Client: Which surface of the target does this antibody Fv cover?

Consultant: Mostly a face of beta strands, with adjoining loops, on a DUF6908 domain-containing protein from Halobacteria. All structures and binding effects here are computed, not measured.

Client: The target sequence is: MKVVQEILAQFGIHSIEQMDVNESYTVEVPGYNDLTIEKVGQQQISVAHHYVQRCDLMCDPEIVFRVENGEWVPIEYTQHPRVYQRDEDGLQLNGFIERWDRNLRQQGFVEAAEK

The starting design is: VH: QVQLQQSDAELVKPGASVKISCKASGYKVDHSLMHWVKQKPEQGLEWIGYIQIYKGETKYNEKFKGKATLTADKSSSTAYMQLNSLTSEDSAVYFCKMRTPGYWGQGTTLTVSS VL: DIVMTQSQKFMSTSLGNRVSVTCKASQNIDSSVAWFQQKPGQSPKTLIYSASKRNSGVPDRFTGSGSGTDFTLTINNVQSEDLAEYFCQQNYDGQYTFGGGTKLEIK

Predicted structure:
């Protein structure tokens, strides 16, 4: 979560209102699946690792966050092919998000986003 | 809910080039591959290739390498297919298609006439 | 390349009947098959994906079956609106290959 906000800031994005729906940013780090950050609704941002399998673009994982007043609430989780969860009131993913955030930093995604 | 809107029908002469567009709109449109498919009258469907809109990476059916060039404009979520050195064999309806189980564009009819 | 063969180009039936459209792959493709319906002058519509899973909004009377090399689309209780051409498609090897199509006529 913090790494994603740092990446968006490097693209000049400091709040979700600065993005149009479907506006997206992709960060590539050799050896890891691409990270894509997309506005998918008026208050929703998707954060996903993508890979191509057969004729389809897969995610492992994707989290959709509802973003209100700077608070990022995970409401949807997808990990192809078998995992899908949704809860409009918020998923309990804090431990995972903290680990993912730490991993993204260690893997060099912040540095790769610095043009 | 995804919608794919293709450009209008084209009537062109042999030897020319044409560029067909496919604009995607809806939920998570950049999270899919955009495929292109050819359909000749009274014949089946042929896959041309795909493009990842967000990074521009492509894969082509070997048969269409040199004939088709796939590009995209990420800012408008629009994919393009350019067809070069047109002959009557290129006269067909061309579809864009996204996601499996897939959304289909309405088709763009290309007529190559001498 | 993986070849998808639909051996019957035309089929004819009556309202309320059951029909089966077959498709054979040139190699094992697990369940990596989709089925499409195309009515005259229209875009294809996805009916079945992953050999047997119905796409959203597709009536129960359409069912897909098979795995490996032999696949079947079954239409139960055929309706007048089922007048269309039906195609199978593989997506096993990172490309699409389509069957030649089967035109369904309703007497």
């Amino acid at each position: 979560m913090k790494v994603v906000q740092e990446i968006l800031a490097q693209f000049g994005i400091h709040s979700i209102e600065q993005m149009d729906v479907n506006e997206s940013y992709t960060v590539e780090v050799p050896g890891y699946n691409d990270l894509t950050i997309e506005k998918v609704g008026q208050q929703q941002i998707s954060v996903a690792h993508h890979y191509v399998q057969r004729c389809d673009l897969m995610c492992d994982p994707e989290i959709v966050f509802r973003v209100e007043n700077g608070e990022w609430v995970p409401i949807e989780y997808t990990q192809h092919p078998r995992v899908y969860q949704r809860d409009e009131d918020g998923l309990q993913l804090n431990g995972f998000i903290e680990r993912w955030d730490r991993n993204l930093r260690q893997q060099g995604f912040v540095e790769a986003a610095e043009k | 809910q995804v919608q794919l809107q293709q450009s209008d029908a084209e009537l062109v002469k042999p030897g020319a080039s044409v560029k067909i567009s496919c604009k995607a709109s809806g939920y998570k449109v950049d999270h899919s591959l955009m495929h292109w498919v050819k359909q000749k009258p009274e014949q089946g469907l042929e896959w041309i290739g795909y493009i990842q809109i967000y990074k521009g990476e492509t894969k082509y059916n070997e048969k269409f390498k040199g004939k088709a060039t796939l590009t995209a404009d990420k800012s408008s979520s629009t994919a393009y297919m350019q067809l070069n050195s047109l002959t009557s064999e290129d006269s067909a309806v061309y579809f864009c298609k996204m996601r499996t189980p897939g959304y289909w564009g309405q088709g763009t009819t290309l007529t190559v006439s001498s | 390349d993986i070849v998808m063969t639909q051996s019957q180009k035309f089929m004819s039936t009556s309202l309320g009947n059951r029909v089966s459209v077959t498709c054979k792959a040139s190699q094992n493709i697990d369940s990596s098959v989709a089925w499409f319906q195309q009515k005259p002058g229209q875009s294809p519509k996805t009916l079945i994906y992953s050999a047997s899973k119905r796409n959203s909004g597709v009536p129960d009377r359409f069912t897909g079956s098979g795995s490996g090399t032999d696949f079947t689309l079954t239409i139960n209780n055929v309706q007048s609106e089922d007048l269309a051409e039906y195609f199978c498609q593989q997506n096993y090897d990172g490309q699409y290959t389509f069957g030649g199509g089967t035109k369904l006529e309703i007497k």

Consultant: Numbering runs sequentially along each chain. Binder residues carry HC or LC, for heavy or light chain; all others are the target's.

Client: Would the first step, HC Tyr27 to Met, HC Lys28 to Asn and LC Tyr92 to Trp, disrupt binding?

Consultant: Yes, predicted binding is weaker. In CDR-H1, HC Tyr27 hydrogen-bonds to Glu76, and HC Lys28 forms salt bridges with Glu62 and Glu76. Losing a hydroxyl and a positive charge probably hurts beside these acids, but the variant has no reliable pose, and LC Tyr92, against Arg54, changes too.

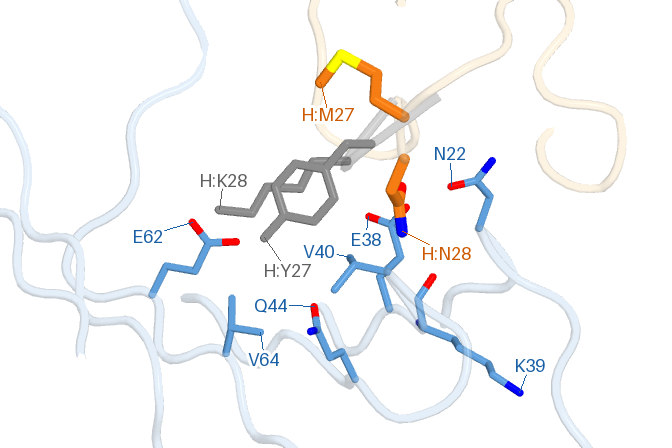
HC Tyr27 to Met and HC Lys28 to Asn near Val40 and Glu62, with old side chains gray, new ones orange and target residues blue. Here and below, any dashes link polar atoms that lie close in one sampled model; only those that persist from model to model count as bonds in the text.

Client: Do HC Ser32 to Ala, HC Tyr50 to Leu and HC Gln52 to His make the association less stable?

Consultant: Yes, much less stable in the prediction. The original residues only graze Val52 or Leu57, and no dependable pose emerges, so contacts don't explain it.

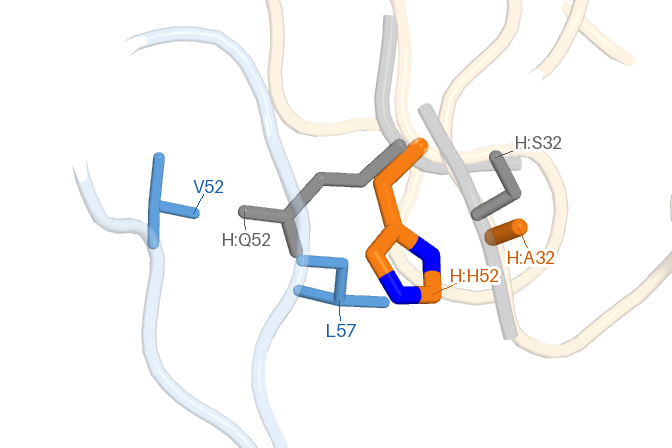
HC Ser32 to Ala and HC Gln52 to His beside Val52 and Leu57.

Client: Do HC Leu33 to Ile and HC His35 to Asn make a better binder?

Consultant: No, a far worse one, as modelled. HC Leu33 nestles against Val52, Cys55, Asp56 and Leu57, while HC His35 hydrogen-bonds to the Cys55 backbone. Different branching and shorter reach may spoil that fit, though the new pose is uncertain.

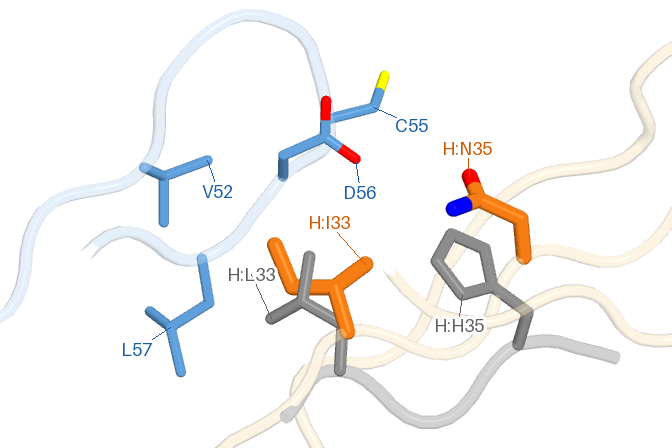
HC Leu33 to Ile and HC His35 to Asn near Cys55 and Leu57.

Client: What is your best estimate for HC Tyr27 to Ser, HC Lys55 to Ser and LC Tyr96 to Val?

Consultant: Binding weakens greatly, by this estimate. The smaller side chains probably forfeit ring packing on Val40 and Cys55, plus the HC Lys55 salt bridge to Asp34. The variant can't be placed reliably.

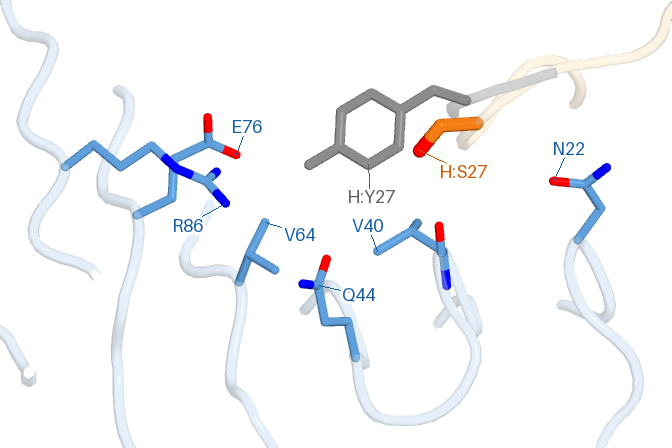
HC Tyr27 to Ser near Val40 and Glu76.

Client: Is combining HC Gln52 to Met, HC Lys55 to Asp and LC Asn91 to Asp neutral?

Consultant: No, it's predicted to be very detrimental. HC Asp55 would face Asp34 with a like charge, a plausible cause, but the pose is unresolved. The other two positions start with only marginal contacts.

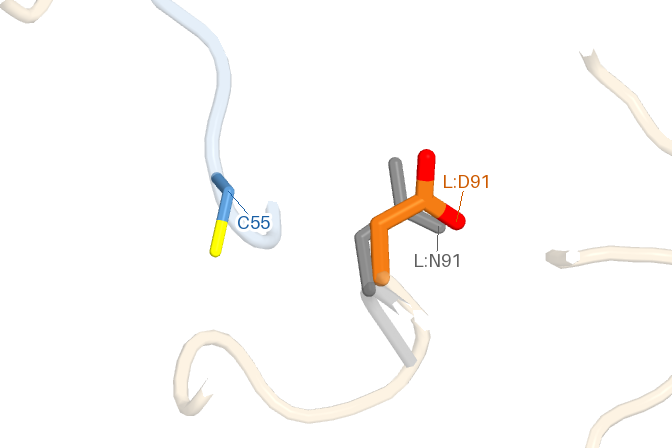
LC Asn91 to Asp beside Cys55.

Client: Would LC Ser32 to Arg and LC Tyr96 to Lys disrupt binding?

Consultant: No, modelled binding looks undisturbed. LC Arg32 trades a hydrogen bond to Arg54 for packing against it, despite their like charges, and LC Lys96 still rests on Cys55. The pose shifts and CDR-H1 rearranges its bonds, perhaps compensating. The starting sequence remains the working design.

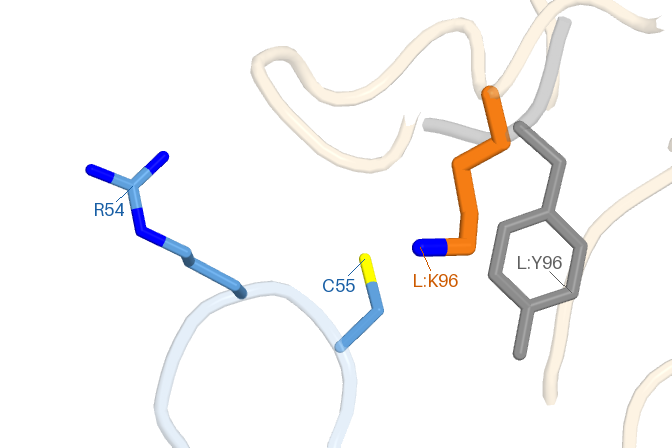
LC Tyr96 to Lys beside Arg54 and Cys55.

Client: Do HC Leu33 to Met, LC Gly94 to Ile and LC Tyr96 to Asn destabilize the association?

Consultant: Yes, sharply, by prediction. All three sit around Cys55, so reshaping them together may spoil the fit to that loop. Without a trustworthy pose, that remains inference.

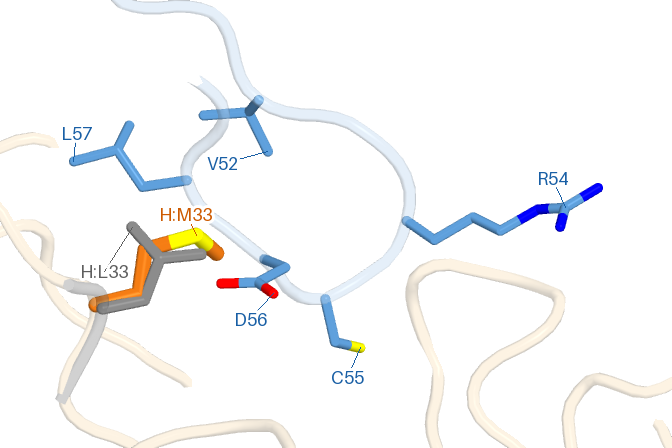
HC Leu33 to Met near Val52, Cys55 and Leu57.

Client: Do HC Tyr50 to Phe and LC Asn91 to Phe improve the binder?

Consultant: No, it's computed to be much worse. The originals merely brush Val52 and the Arg54 loop. One swap removes a hydroxyl and the other adds bulk, but there is no settled pose to show which matters.

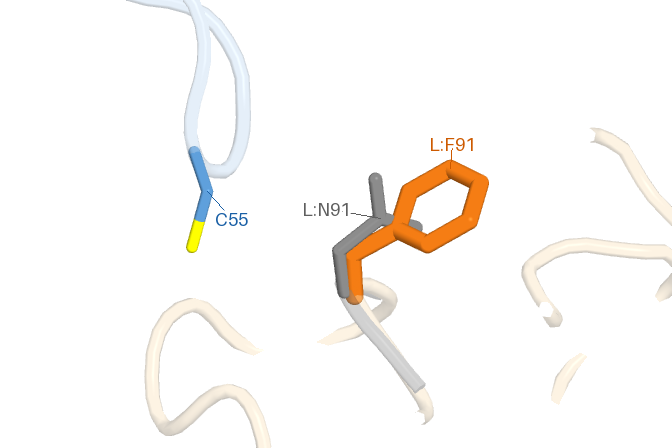
LC Asn91 to Phe beside Cys55.

Client: Would you estimate that HC Ser32 to Ala with HC Gln52 to Asn strengthens, weakens or preserves binding?

Consultant: Strengthens it greatly, by this estimate, and the pair enters the working design. Both residues hardly reach Leu57, so the benefit may be indirect: the HC Thr100 backbone gains a hydrogen bond to Asp56, and HC Lys74 moves its bond from Ser24's backbone to its side chain.

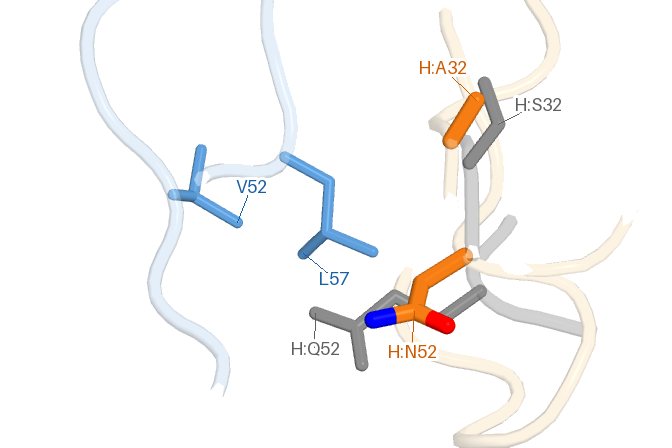
HC Ser32 to Ala and HC Gln52 to Asn beside Val52 and Leu57.

Client: Are LC Asp30 to Asn, LC Tyr92 to Lys and LC Tyr96 to Gln neutral together?

Consultant: No, they're strongly detrimental in the model, with no credible pose. Removing an acid and replacing the ring against Arg54 with a positive charge probably suits that arginine poorly. The ring on Cys55 goes too.

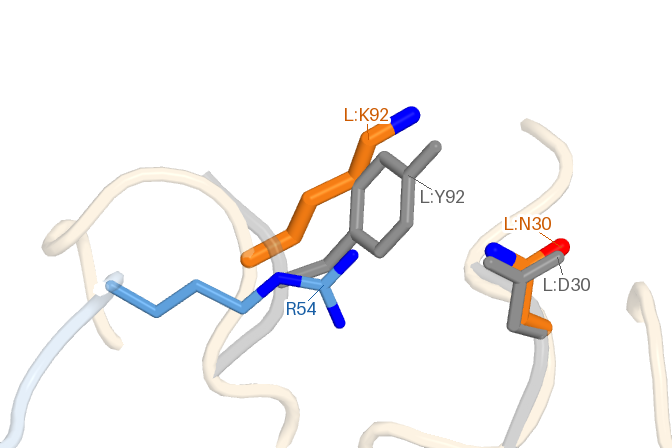
LC Asp30 to Asn and LC Tyr92 to Lys beside Arg54.

Client: Would HC Thr100 to Pro, LC Asp30 to Glu and LC Asn91 to Asp disrupt binding?

Consultant: No, they enhance predicted binding, and the working design takes all three. The longer LC Glu30 reaches Arg54 for a salt bridge. In CDR-H3, HC Pro100 replaces hydrogen bonds to Asp56 with packing on Asp56 and Leu57, and HC Arg99 gains a salt bridge to Asp56. LC Asp91 stays against Cys55, though near Asp56's like charge.

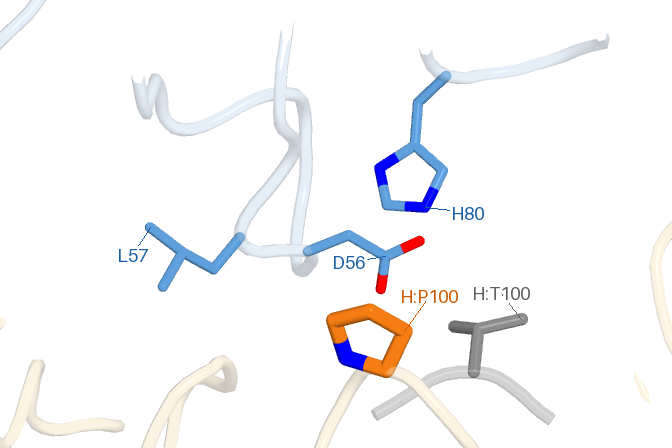
HC Thr100 to Pro beside Asp56 and Leu57.

Client: Do HC His31 to Asp and LC Ser32 to Ala make the association less stable?

Consultant: Yes, the modelled association is far less stable. HC His31's hydrogen bonds to Glu38 and Glu62 disappear, as does LC Ser32's to Arg54. The pose shifts, and HC Tyr27 loses Val40 and Glu76. Either swap could be responsible.

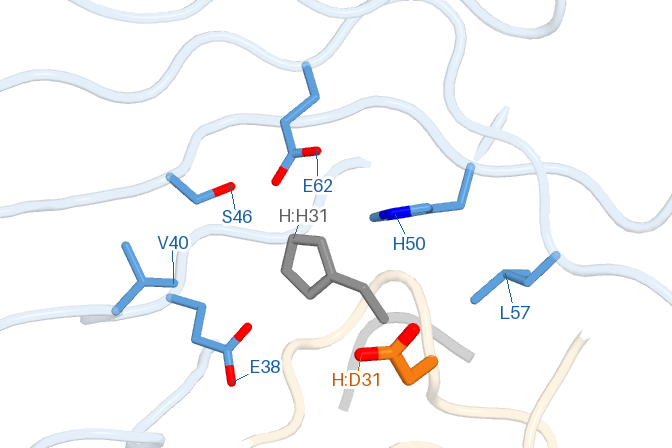
HC His31 to Asp near Glu38, His50 and Glu62.

Client: Do HC Pro100 to Asn and LC Asp91 to Asn make a better binder?

Consultant: No, a worse one, by prediction. HC Asn100 makes no lasting contact, and HC Leu33 slips off Cys55. LC Asn91 keeps its packing and removes a like charge, so I suspect the lost proline.

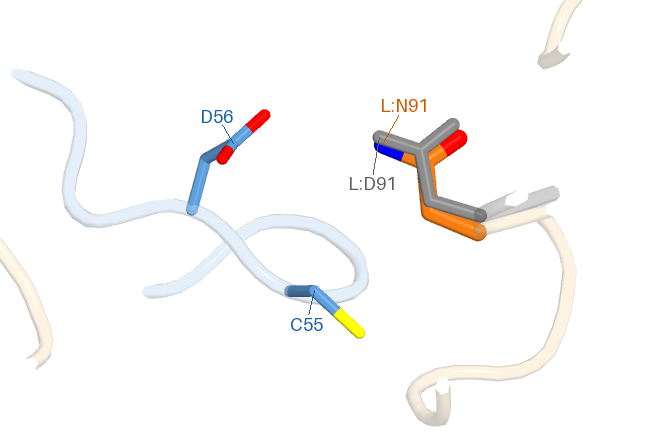
LC Asp91 to Asn beside Cys55 and Asp56.

Client: What is your estimate for HC Asp30 to Glu and HC Tyr54 to Lys?

Consultant: Predicted binding weakens. In CDR-H2, HC Tyr54 lies across Ser24, Thr36, Glu38, His50 and Leu57, and hydrogen-bonds to Glu38. Lysine keeps only Thr36, suggesting this patch needs a broad ring. HC Glu30 leaves the like-charge pairing with Glu38 in place.

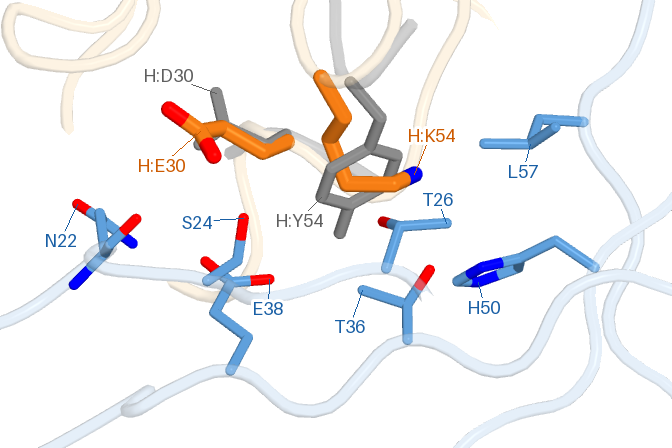
HC Asp30 to Glu and HC Tyr54 to Lys near Thr36, Glu38 and His50.

Client: Is combining HC His31 to Asp, HC Ile53 to Pro and LC Gln95 to Glu neutral?

Consultant: No, it's computed to be beneficial, and all three join the working design. HC Asp31 exchanges bonds to Glu38 and Glu62 for one to His50, despite Glu62's nearby charge, and framework HC Lys74 gains a salt bridge to Glu38. HC Pro53 has no stable contact, though it might shape the loop, and LC Glu95 only skims Cys55. Given its earlier showing, HC Asp31's effect seems to depend on the accompanying swaps.

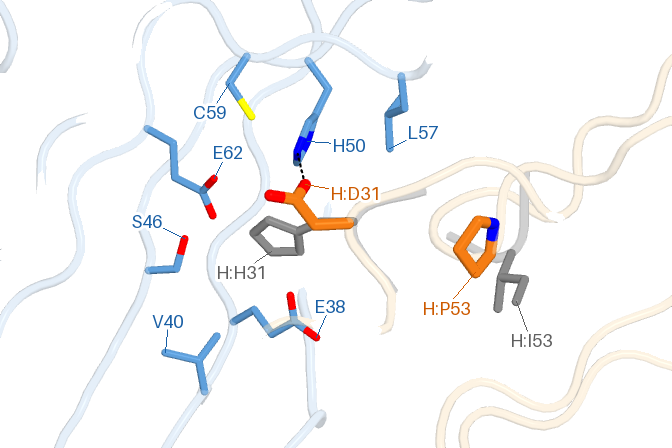
HC His31 to Asp and HC Ile53 to Pro near Glu38, His50 and Glu62.

Client: Would HC Asp31 to Tyr and LC Gly94 to Asp disrupt binding?

Consultant: Yes, severely, in the prediction. HC Tyr31 gives up His50 to lie against Cys59 and hydrogen-bond to Glu62. LC Asp94 hardly meets Cys55, and LC Asp91 loses its packing there. CDR-L3 may need glycine's compactness, though neither swap is isolated.

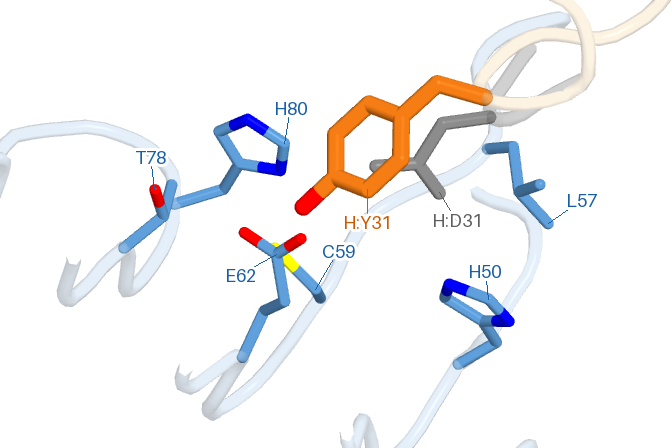
HC Asp31 to Tyr near His50, Cys59 and Glu62.

Client: Do HC Asn52 to Tyr and HC Tyr54 to Asn make the association less stable?

Consultant: Yes, far less, as modelled. HC Tyr52 packs against Leu57, and HC Asn54 hydrogen-bonds to Ser24, Thr26 and Thr36, but these apparently can't replace the original ring's coverage. CDR-H1 also loses its hydrogen bonds to Glu76 and His50.

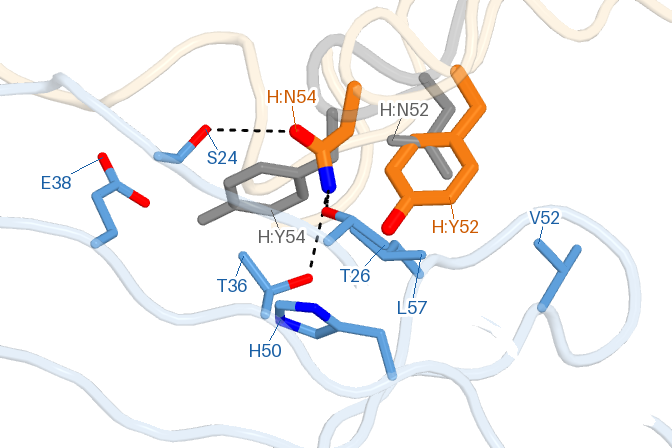
HC Asn52 to Tyr and HC Tyr54 to Asn near Thr36, Glu38 and Leu57.

Client: Which design comes out best overall?

Consultant: The working design from step fifteen, with a confidently modelled interface and far stronger predicted binding than the start: VH: QVQLQQSDAELVKPGASVKISCKASGYKVDDALMHWVKQKPEQGLEWIGYINPYKGETKYNEKFKGKATLTADKSSSTAYMQLNSLTSEDSAVYFCKMRPPGYWGQGTTLTVSS VL: DIVMTQSQKFMSTSLGNRVSVTCKASQNIESSVAWFQQKPGQSPKTLIYSASKRNSGVPDRFTGSGSGTDFTLTINNVQSEDLAEYFCQQDYDGEYTFGGGTKLEIK

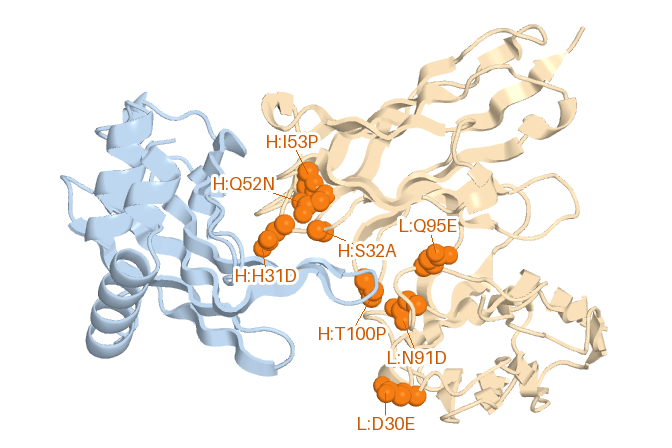
The final complex, with the target pale blue, the binder pale orange and changed side chains as orange spheres.

Client: So what does this target want?

Consultant: On the strands, the predictions favor rings at HC Tyr27 and HC Tyr54, with HC Lys28, HC Lys55 and HC Lys74 meeting the acids. Around Cys55 and Leu57, they favor close fits from HC Leu33, HC His35 and HC Pro100, with small HC Ala32 and HC Asn52 alongside. Arg54 suits a long acid at LC Glu30, a hydroxyl at LC Ser32 and a ring at LC Tyr92.

They argue against removing those rings, reversing HC Lys55's charge or enlarging LC Gly94. Since every step combines swaps, each single-position preference is an inference.